Student: The target is a blue (type 1) copper domain-containing protein from Planctomycetota, possibly just one domain of it, and the binder is an 85-residue minibinder.

Target: MLNKLKFAFISLMAAGLSFCLGNVSTAYDEPPATVIVQVIALGAPIEHADVSVGDNSDTTGHNGNKVFQVHRGTYTVSCSGPHGGSGSTEITVNPGEITQVTFDLGAEGLHASGGH

Starting binder: SIRAFRVKIKKKAEAPGIKRVVLEWAGGDLTIVVYRNREGFVNIDLLVESDKELEDAIREIEELLKDFSGVTYEVSELPIKHITL

Computed backbone of the complex, before any changes:
């Protein structure tokens, strides 16, 4: 945990110091829209579920989550469990908003950690 | 559950060079997004699974910032919209 935080802070300070290089700028980033996709089955987090927000896709971590940074717009958010179950919805996000979409895959999703 | 916080660095960024940096720890316990907002300030958005992770993240920010005289920051909690299916 502490080493993880130290690497994060070193990276953040390096990024912040890069902002001090003098050039004329006419473009500033709009605050990102953040989408947290959470996949659970009967309250248990589902690792390795396939998740997507529009054209961006990835897999969930051990806490059942994956975080996406997207431009404002309307997106299809979807998931597919590693042992079954799936879900889909449509959301509209605005700059600076944080939205958590939670899919409960029910009993079908409970085998995600089984690997046996 | 995940909570969201914004650390605003109280010194405007002078260069356009960085758009966005996303750092994510395995398991998704901590996600860090660094970007320059429309006002020119650097924001560090923290998505944390636990209040303990936030306390540690803030402590590390404070330790790193003490080496850079004149840098302060402001922390606020961000709302999260929940959609459950």
């Amino acid at each position: 945990m502490l080493n993880k935080l130290k690497f994060a802070f070193i990276s953040l300070m390096a990024a912040g110091l890069s902002f001090c290089l003098g050039n004329v700028s006419t473009a500033y980033d709009e605050p990102p829209a953040t989408v947290i996709v959470q996949v659970i089955a009967l309250g248990a987090p589902i690792e390795h579920a396939d998740v997507s927000v529009g054209d961006n896709s990835d897999t969930t971590g051990h806490n059942g989550n994956k975080v996406f940074q997207v431009h404002r717009g309307t997106y299809t958010v979807s998931c597919s469990g590693p042992h079954g179950g799936s879900g889909s919805t449509e959301i509209t996000v605005n700059p600076g908003e944080i939205t958590q979409v939670t899919f409960d895959l029910g009993a079908e999703g409970l085998h995600a950690s089984g690997g046996h | 559950s995940i909570r969201a916080f914004r650390v605003k660095i109280k010194k405007k960024a002078e260069a356009p060079g960085i758009k966005r940096v996303v750092l994510e720890w395995a398991g998704g316990d901590l996600t860090i997004v660094v970007y320059r907002n429309r006002e020119g300030f650097v924001n560090i958005d923290l998505l944390v699974e636990s209040d303990k992770e936030l306390e540690d993240a803030i402590r590390e920010i404070e330790e790193l910032l003490k080496d850079f005289s004149g840098v302060t920051y402001e922390v606020s909690e961000l709302p999260i919209k929940h959609i459950t299916l």

Where do they meet?

Tutor: The binder's last strand, K81 to L85, pairs with the target's strand from I98 to D104. Other binder residues reach target P31, P32, I36, N65 and Q69, while its helices touch a hydrophobic stretch near the target's N-terminus. All structures and effects of swaps here are computed predictions, not measurements. We compare each mutant with the reference, the best design so far.

Student: Binder P79, in a loop, grazes target I98. Is the effect of P79L on affinity positive, negative, or null?

Tutor: Null, as predicted. Leucine also just grazes I98, so the larger side chain apparently finds little to grip. We keep proline.

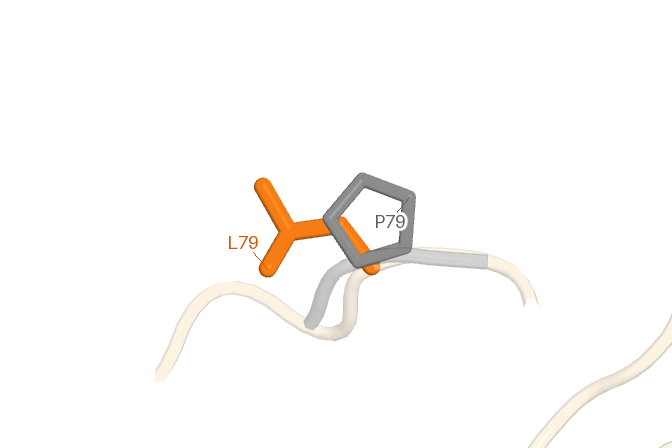
Binder swap P79L, with no target residue near enough to draw; close-ups show old side chains gray, new ones orange and target residues blue. The close-ups each come from a single predicted structure, whose polar contacts are dashed; the text counts only contacts that most of the models share.

Student: In the binder's second helix, I58 has no steady contact and E60 rests against target F9. What happens to binding if we go with I58E and E60L?

Tutor: It's roughly unchanged in the model. E58 stays clear of the target, and L60 touches target L5, F9 and I10. Leucine suits that greasy patch, but contacts elsewhere come and go, and the pair isn't kept.

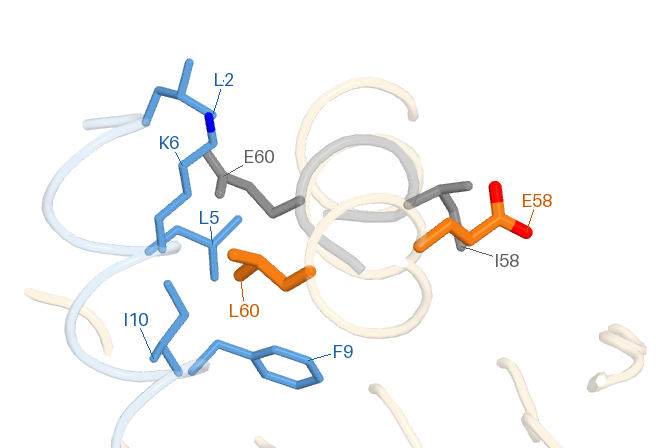
E60L and I58E, with target L5, F9 and I10.

Student: Binder loop residue L30 brushes target L5, and E60 still meets F9. Is L30Q with E60V something I'd regret ordering, binding-wise?

Tutor: No, predicted binding improves, and this becomes the reference. Q30 has no steady contact, V60 keeps F9, and binder R38 gains target Y28. Removing a charge beside a hydrophobic patch might help, but the leucine mutant does that without a gain, so neither swap can claim the credit.

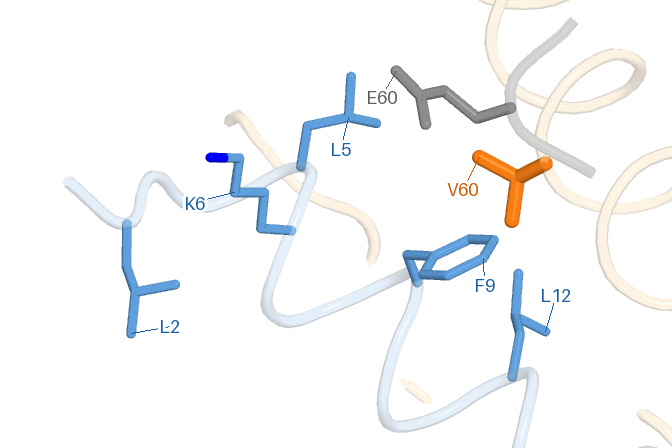
E60V, with target L5, F9 and L12.

Student: That R38 sits in a loop against target Y28. Is binding lost with R38A?

Tutor: No, it's predicted to be preserved. Alanine makes no steady contact, suggesting that touching Y28 contributes little here. The reference stands.

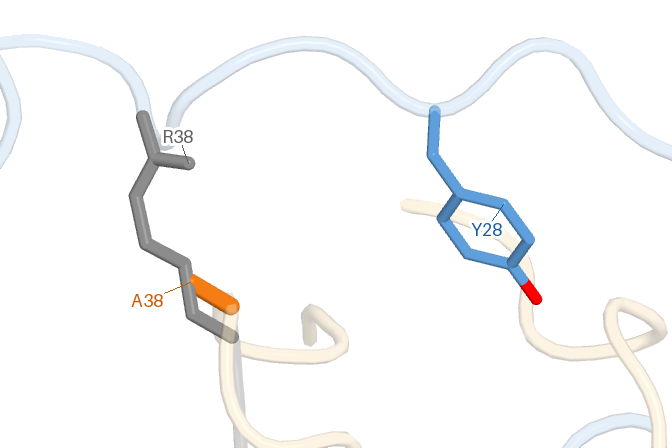
R38A, with target Y28.

Student: Binder loop residue D29 forms a salt bridge with target K66, and V60 touches F9. Is the effect of D29N with V60F positive, negative, or null?

Tutor: The prediction is null. N29 trades the salt bridge for a hydrogen bond to target N65's backbone, and F60 spreads over target F9, I10 and M13. The effects could be small or could cancel; neither swap is kept.

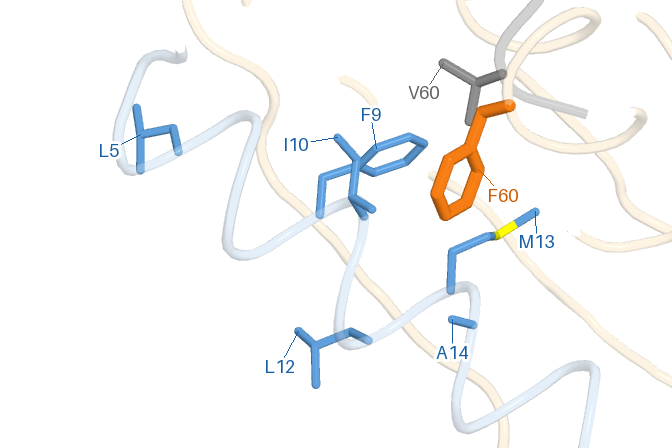
V60F, with target F9, I10 and M13.

Student: What happens if we go with V60I alone, at that same contact with F9?

Tutor: Nothing really; computed binding holds, and valine stays. Isoleucine meets target I10 and M13 instead. Extra hydrophobic bulk at position 60 seems to buy little.

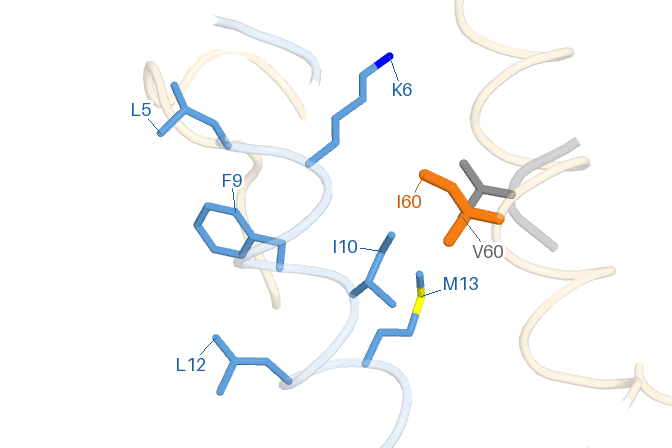
V60I, with target F9, I10 and M13.

Student: R20 in the binder's first helix touches target P32, and Y35 in its second strand touches target P31. Would I regret ordering R20Y with Y35E?

Tutor: Not really; expected binding is unchanged, though the binder shifts. Y20 lies along target Y28 to P31, with a backbone hydrogen bond to Y28, while E35 only skims target F19. One aromatic contact may replace the other. The reference stays.

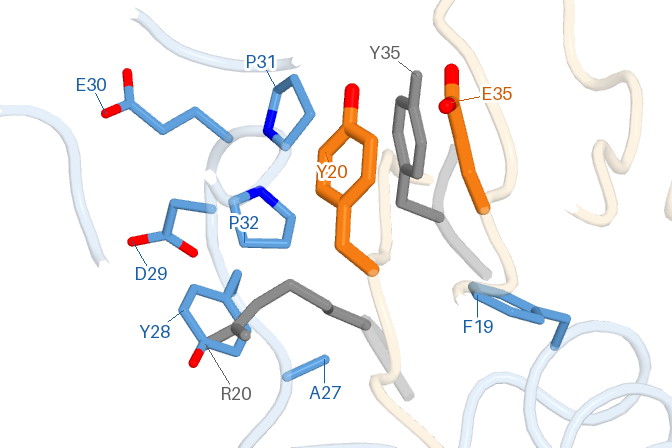
R20Y and Y35E, with target F19 and Y28 to P32.

Student: Binder loop residue F68 grazes target L17, and T84 in the last strand touches target T102. Is binding lost with F68T and T84Q?

Tutor: No, the model preserves it. T68 has no steady contact, and Q84 still meets T102. Presumably the ring adds little and either polar side chain suits position 84. We keep neither swap.

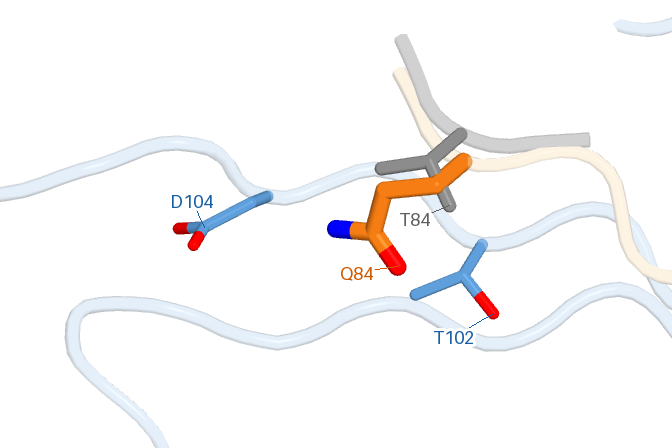
T84Q, with target T102 and D104.

Student: Binder L78, in the loop before that strand, leans on target I98. Is L78A positive, negative, or null for affinity?

Tutor: Null, by prediction. Alanine hardly reaches I98, but the binder shifts and gains contacts, including binder T31 with target V67, which may compensate. Leucine remains.

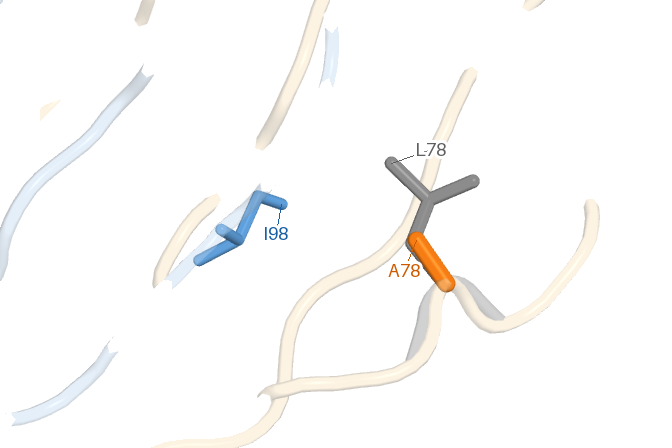
L78A, with target I98.

Student: Binder I83 touches target T99 and makes backbone hydrogen bonds with target Q100 and T102. What happens if we go with I83V?

Tutor: Predicted binding is about the same. Valine keeps the hydrogen bonds and touches target V101 instead of T99. Both side chains branch at the beta carbon and favor strands, which may explain the tolerance. Isoleucine stays.

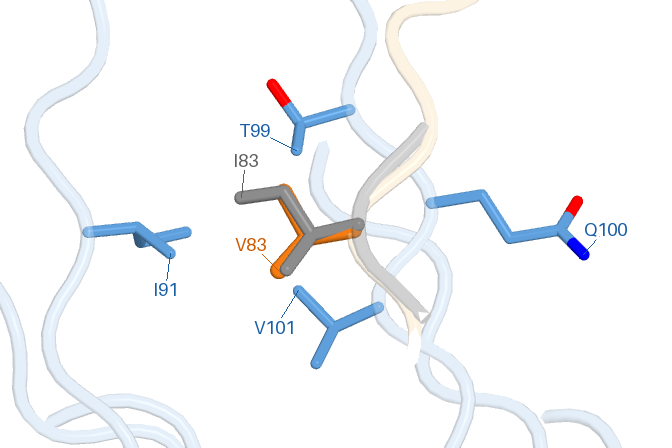
I83V, with target T99, Q100 and V101.

Student: On the same strand, binder K81 pairs its backbone with target I98 and Q100 and touches T99. Is K81E something I'd regret ordering?

Tutor: No, predicted binding improves greatly, making this the reference. E81 has the same contacts as lysine, so they don't explain the gain. The binder does shift: its K19 forms a salt bridge with target D29, and its Q30 rests on target Q69 and hydrogen-bonds to it through the backbone. Binder V60 and L64 let go of target F9 and M13. The charge reversal may favor this arrangement indirectly.

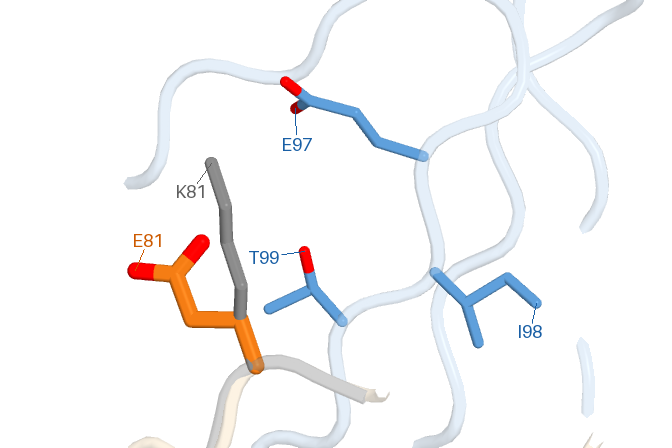
K81E, with target E97, I98 and T99.

Student: Binder Q30 now touches target V67 as well as Q69. R36, in the second strand, touches target A27 and hydrogen-bonds through its backbone to target D29. Is binding lost with Q30D and R36I?

Tutor: Yes, modelled binding declines sharply, so we drop both. The binder moves, its D30 retains only the hydrogen bond to Q69, and its I36 just skims target Y28 and D29. Removing a positive charge near that acidic residue could hurt, as could shortening residue 30; this mutant can't separate them.

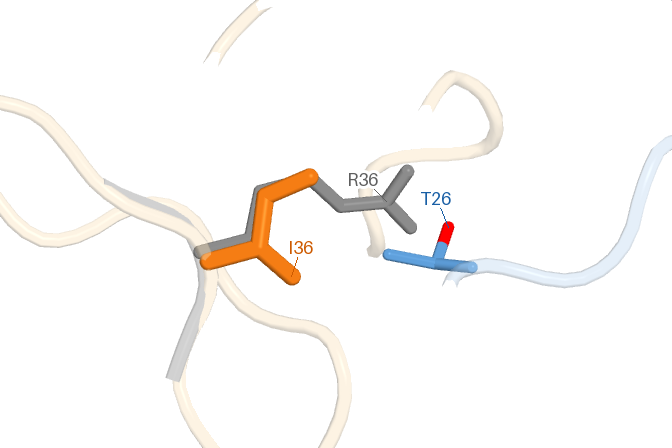
R36I, with target T26 and the old binder overlaid on the new pose.

Student: Binder I32, in the second strand, makes a backbone hydrogen bond to target Q69, and loop residue I80 touches target I98 and Q100. Is the effect of I32Y with I80V positive, negative, or null?

Tutor: Strongly negative in the prediction, so neither stays. Y32 only brushes target A8 and Q69, and V80 loses Q100. The binder shifts, breaking its K19 salt bridge and Q30's hold on Q69. Too much bulk at 32 or too little at 80 could be responsible.

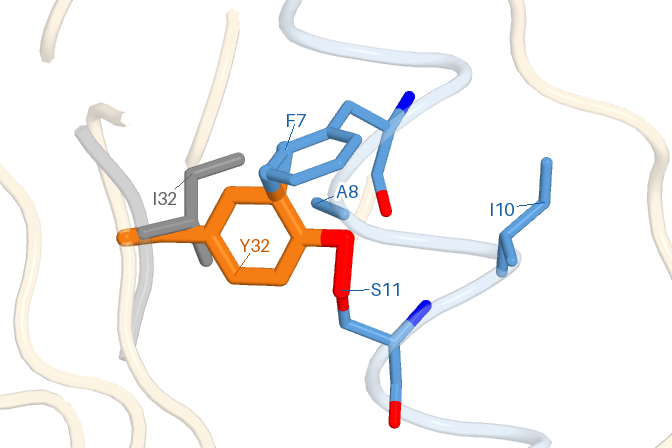
I32Y, with target F7, A8, I10 and S11 and the old binder overlaid on the new pose.

Student: Binder L85 ends the last strand, touching target T89 and F103 and pairing with T102 and D104. What happens with L85I plus R36I, again at the contact with target A27 and D29?

Tutor: Predicted binding gets much weaker, and both are discarded. I85 keeps leucine's contacts, whereas binder I36 loses the hydrogen bonds to D29, and the K19 salt bridge goes as the binder shifts. R36I is the likelier cause, since both mutants carrying it fall steeply, though neither isolates it.

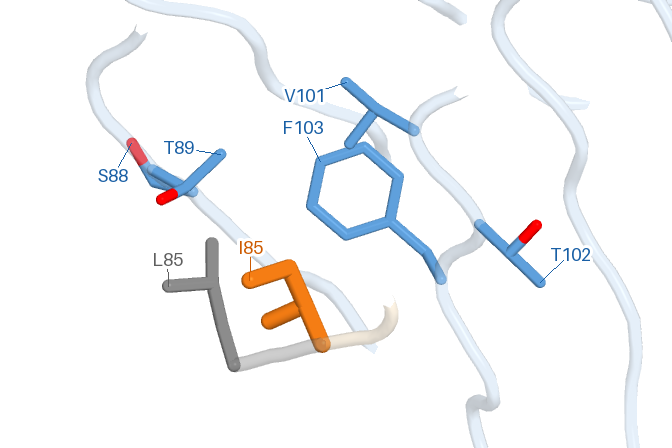
L85I, with target T89, T102 and F103.

Student: Two binder loop residues: I2 touches target I36 and N65, and E49 hydrogen-bonds to target N63. Would I regret ordering I2Y with E49D?

Tutor: Probably; computed binding gets far worse. Y2 keeps the same partners, but D49 scarcely reaches N63, and the binder shifts, losing its K19 salt bridge and Q30's grip on Q69. Aspartate may be too short, or tyrosine too bulky. The reference holds.

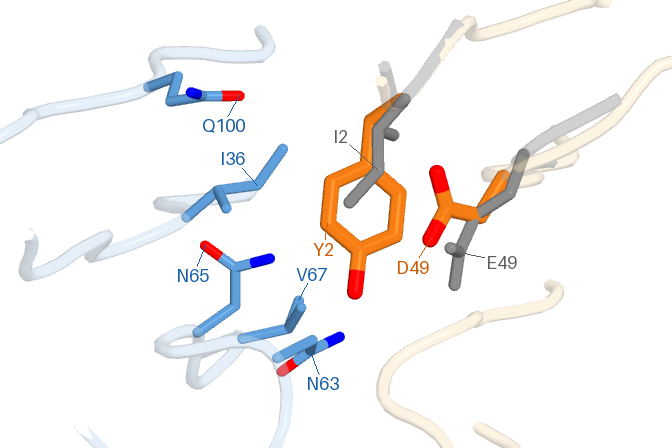
I2Y and E49D, with target I36, N63 and N65 and the old binder overlaid on the new pose.

Student: Back to binder I83, which touches target T99 and pairs with Q100 and T102. Is binding lost with I83Y?

Tutor: Yes, the predicted decline is large, so isoleucine stays. Tyrosine keeps the backbone bonds and touches target T99 and V101, yet the binder takes a different pose. Since valine is tolerated in the earlier reference, this spot probably suits a compact side chain better than a large ring.

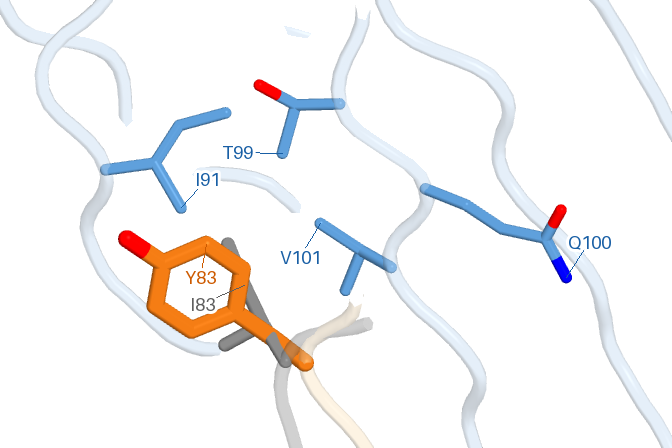
I83Y, with target I91, T99, Q100 and V101.

Student: Binder N37, in the second strand, grazes target Y28, and L47, in the third, nestles against target I36, V67 and I98. Are N37T and L47F together positive, negative, or null?

Tutor: Very negative, says the model, and we keep neither. T37 has no steady contact, and F47 touches target T34 and I98, losing I36 and V67. The shifted binder also gives up its K19 salt bridge and Q30's contact with Q69. The ring may fit leucine's hydrophobic patch poorly, though N37T could contribute.

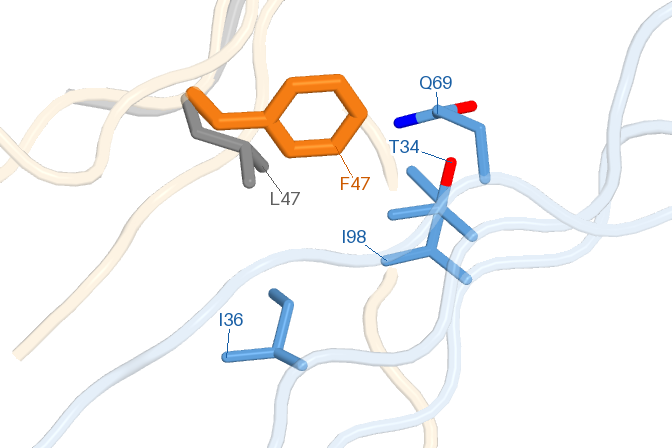
L47F, with target T34, I36, Q69 and I98 and the old binder overlaid on the new pose.

Student: What happens if we go with I32T alone, where the binder's backbone bonds to target Q69?

Tutor: Predicted binding gets weaker, so it isn't kept. T32 has no steady contact, and as the binder shifts, its T31 loses target V67 and its V33 loses Q69. Threonine has the same backbone to offer, so isoleucine's side chain probably helps position this strand.

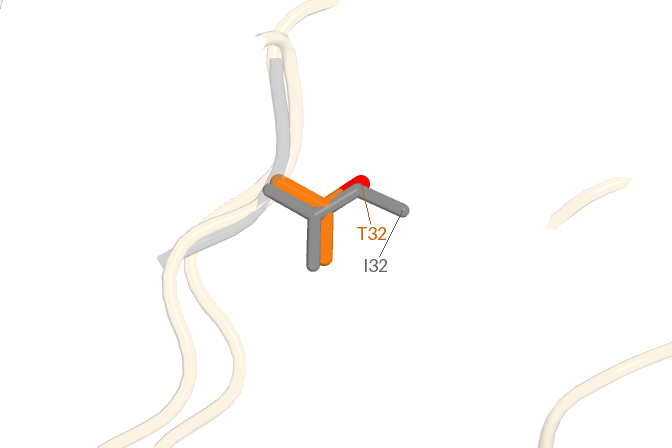
I32T, with no target residue near enough to draw.

Student: Next door, binder V33 touches target P32 and Q69, while I80 touches target I98 and Q100. Is V33T with I80T something I'd regret ordering?

Tutor: Probably; expected binding is much worse. T33 only brushes its partners, and T80 loses Q100. The binder shifts and sheds its K19 salt bridge and the backbone bonds to Q69. Both swaps make a hydrophobic contact more polar, and either could be at fault. Neither is kept.

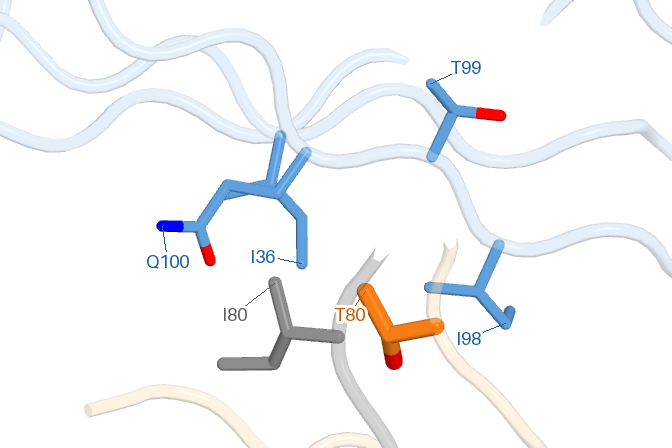
I80T, with target I98, T99 and Q100.

Student: So which design comes out best?

Tutor: The one carrying L30Q, E60V and K81E. It has a confidently modelled interface and is predicted to bind far better than the start.

Final binder: SIRAFRVKIKKKAEAPGIKRVVLEWAGGDQTIVVYRNREGFVNIDLLVESDKELEDAIRVIEELLKDFSGVTYEVSELPIEHITL

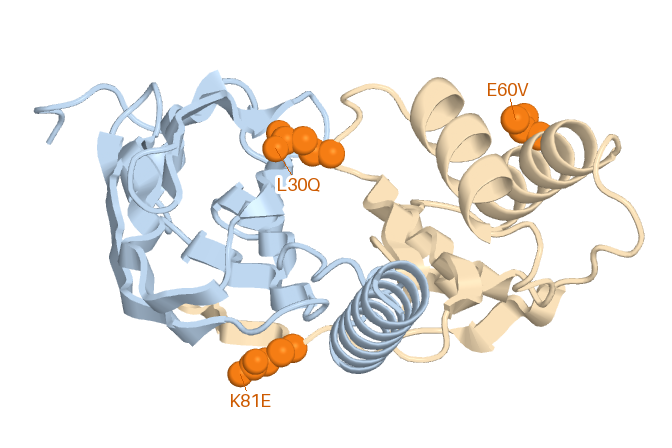
The whole final complex, target pale blue and binder pale orange, with side chains that differ from the start as orange spheres.

Student: What does this target want from a binder?

Tutor: The predictions favor a strand at binder positions 81 to 85 paired with target I98 to D104. They prefer glutamate to lysine at 81 and a compact hydrophobic residue at 83. They also favor binder Q30 to V33 lying by target V67 and Q69, with isoleucine at 32, and K19 and R36 engaging target D29.

With less certainty, because the evidence comes from paired swaps, they favor keeping hydrophobic I2, V33, L47 and I80 in the binder, along with Q30, R36 and an E49 long enough to reach target N63. Extra bulk against the target's N-terminal hydrophobic stretch brings no predicted gain. The clearest things to avoid are tyrosine at 83 and threonine at 32, and more broadly any swap that pulls the binder away from target D29 and Q69.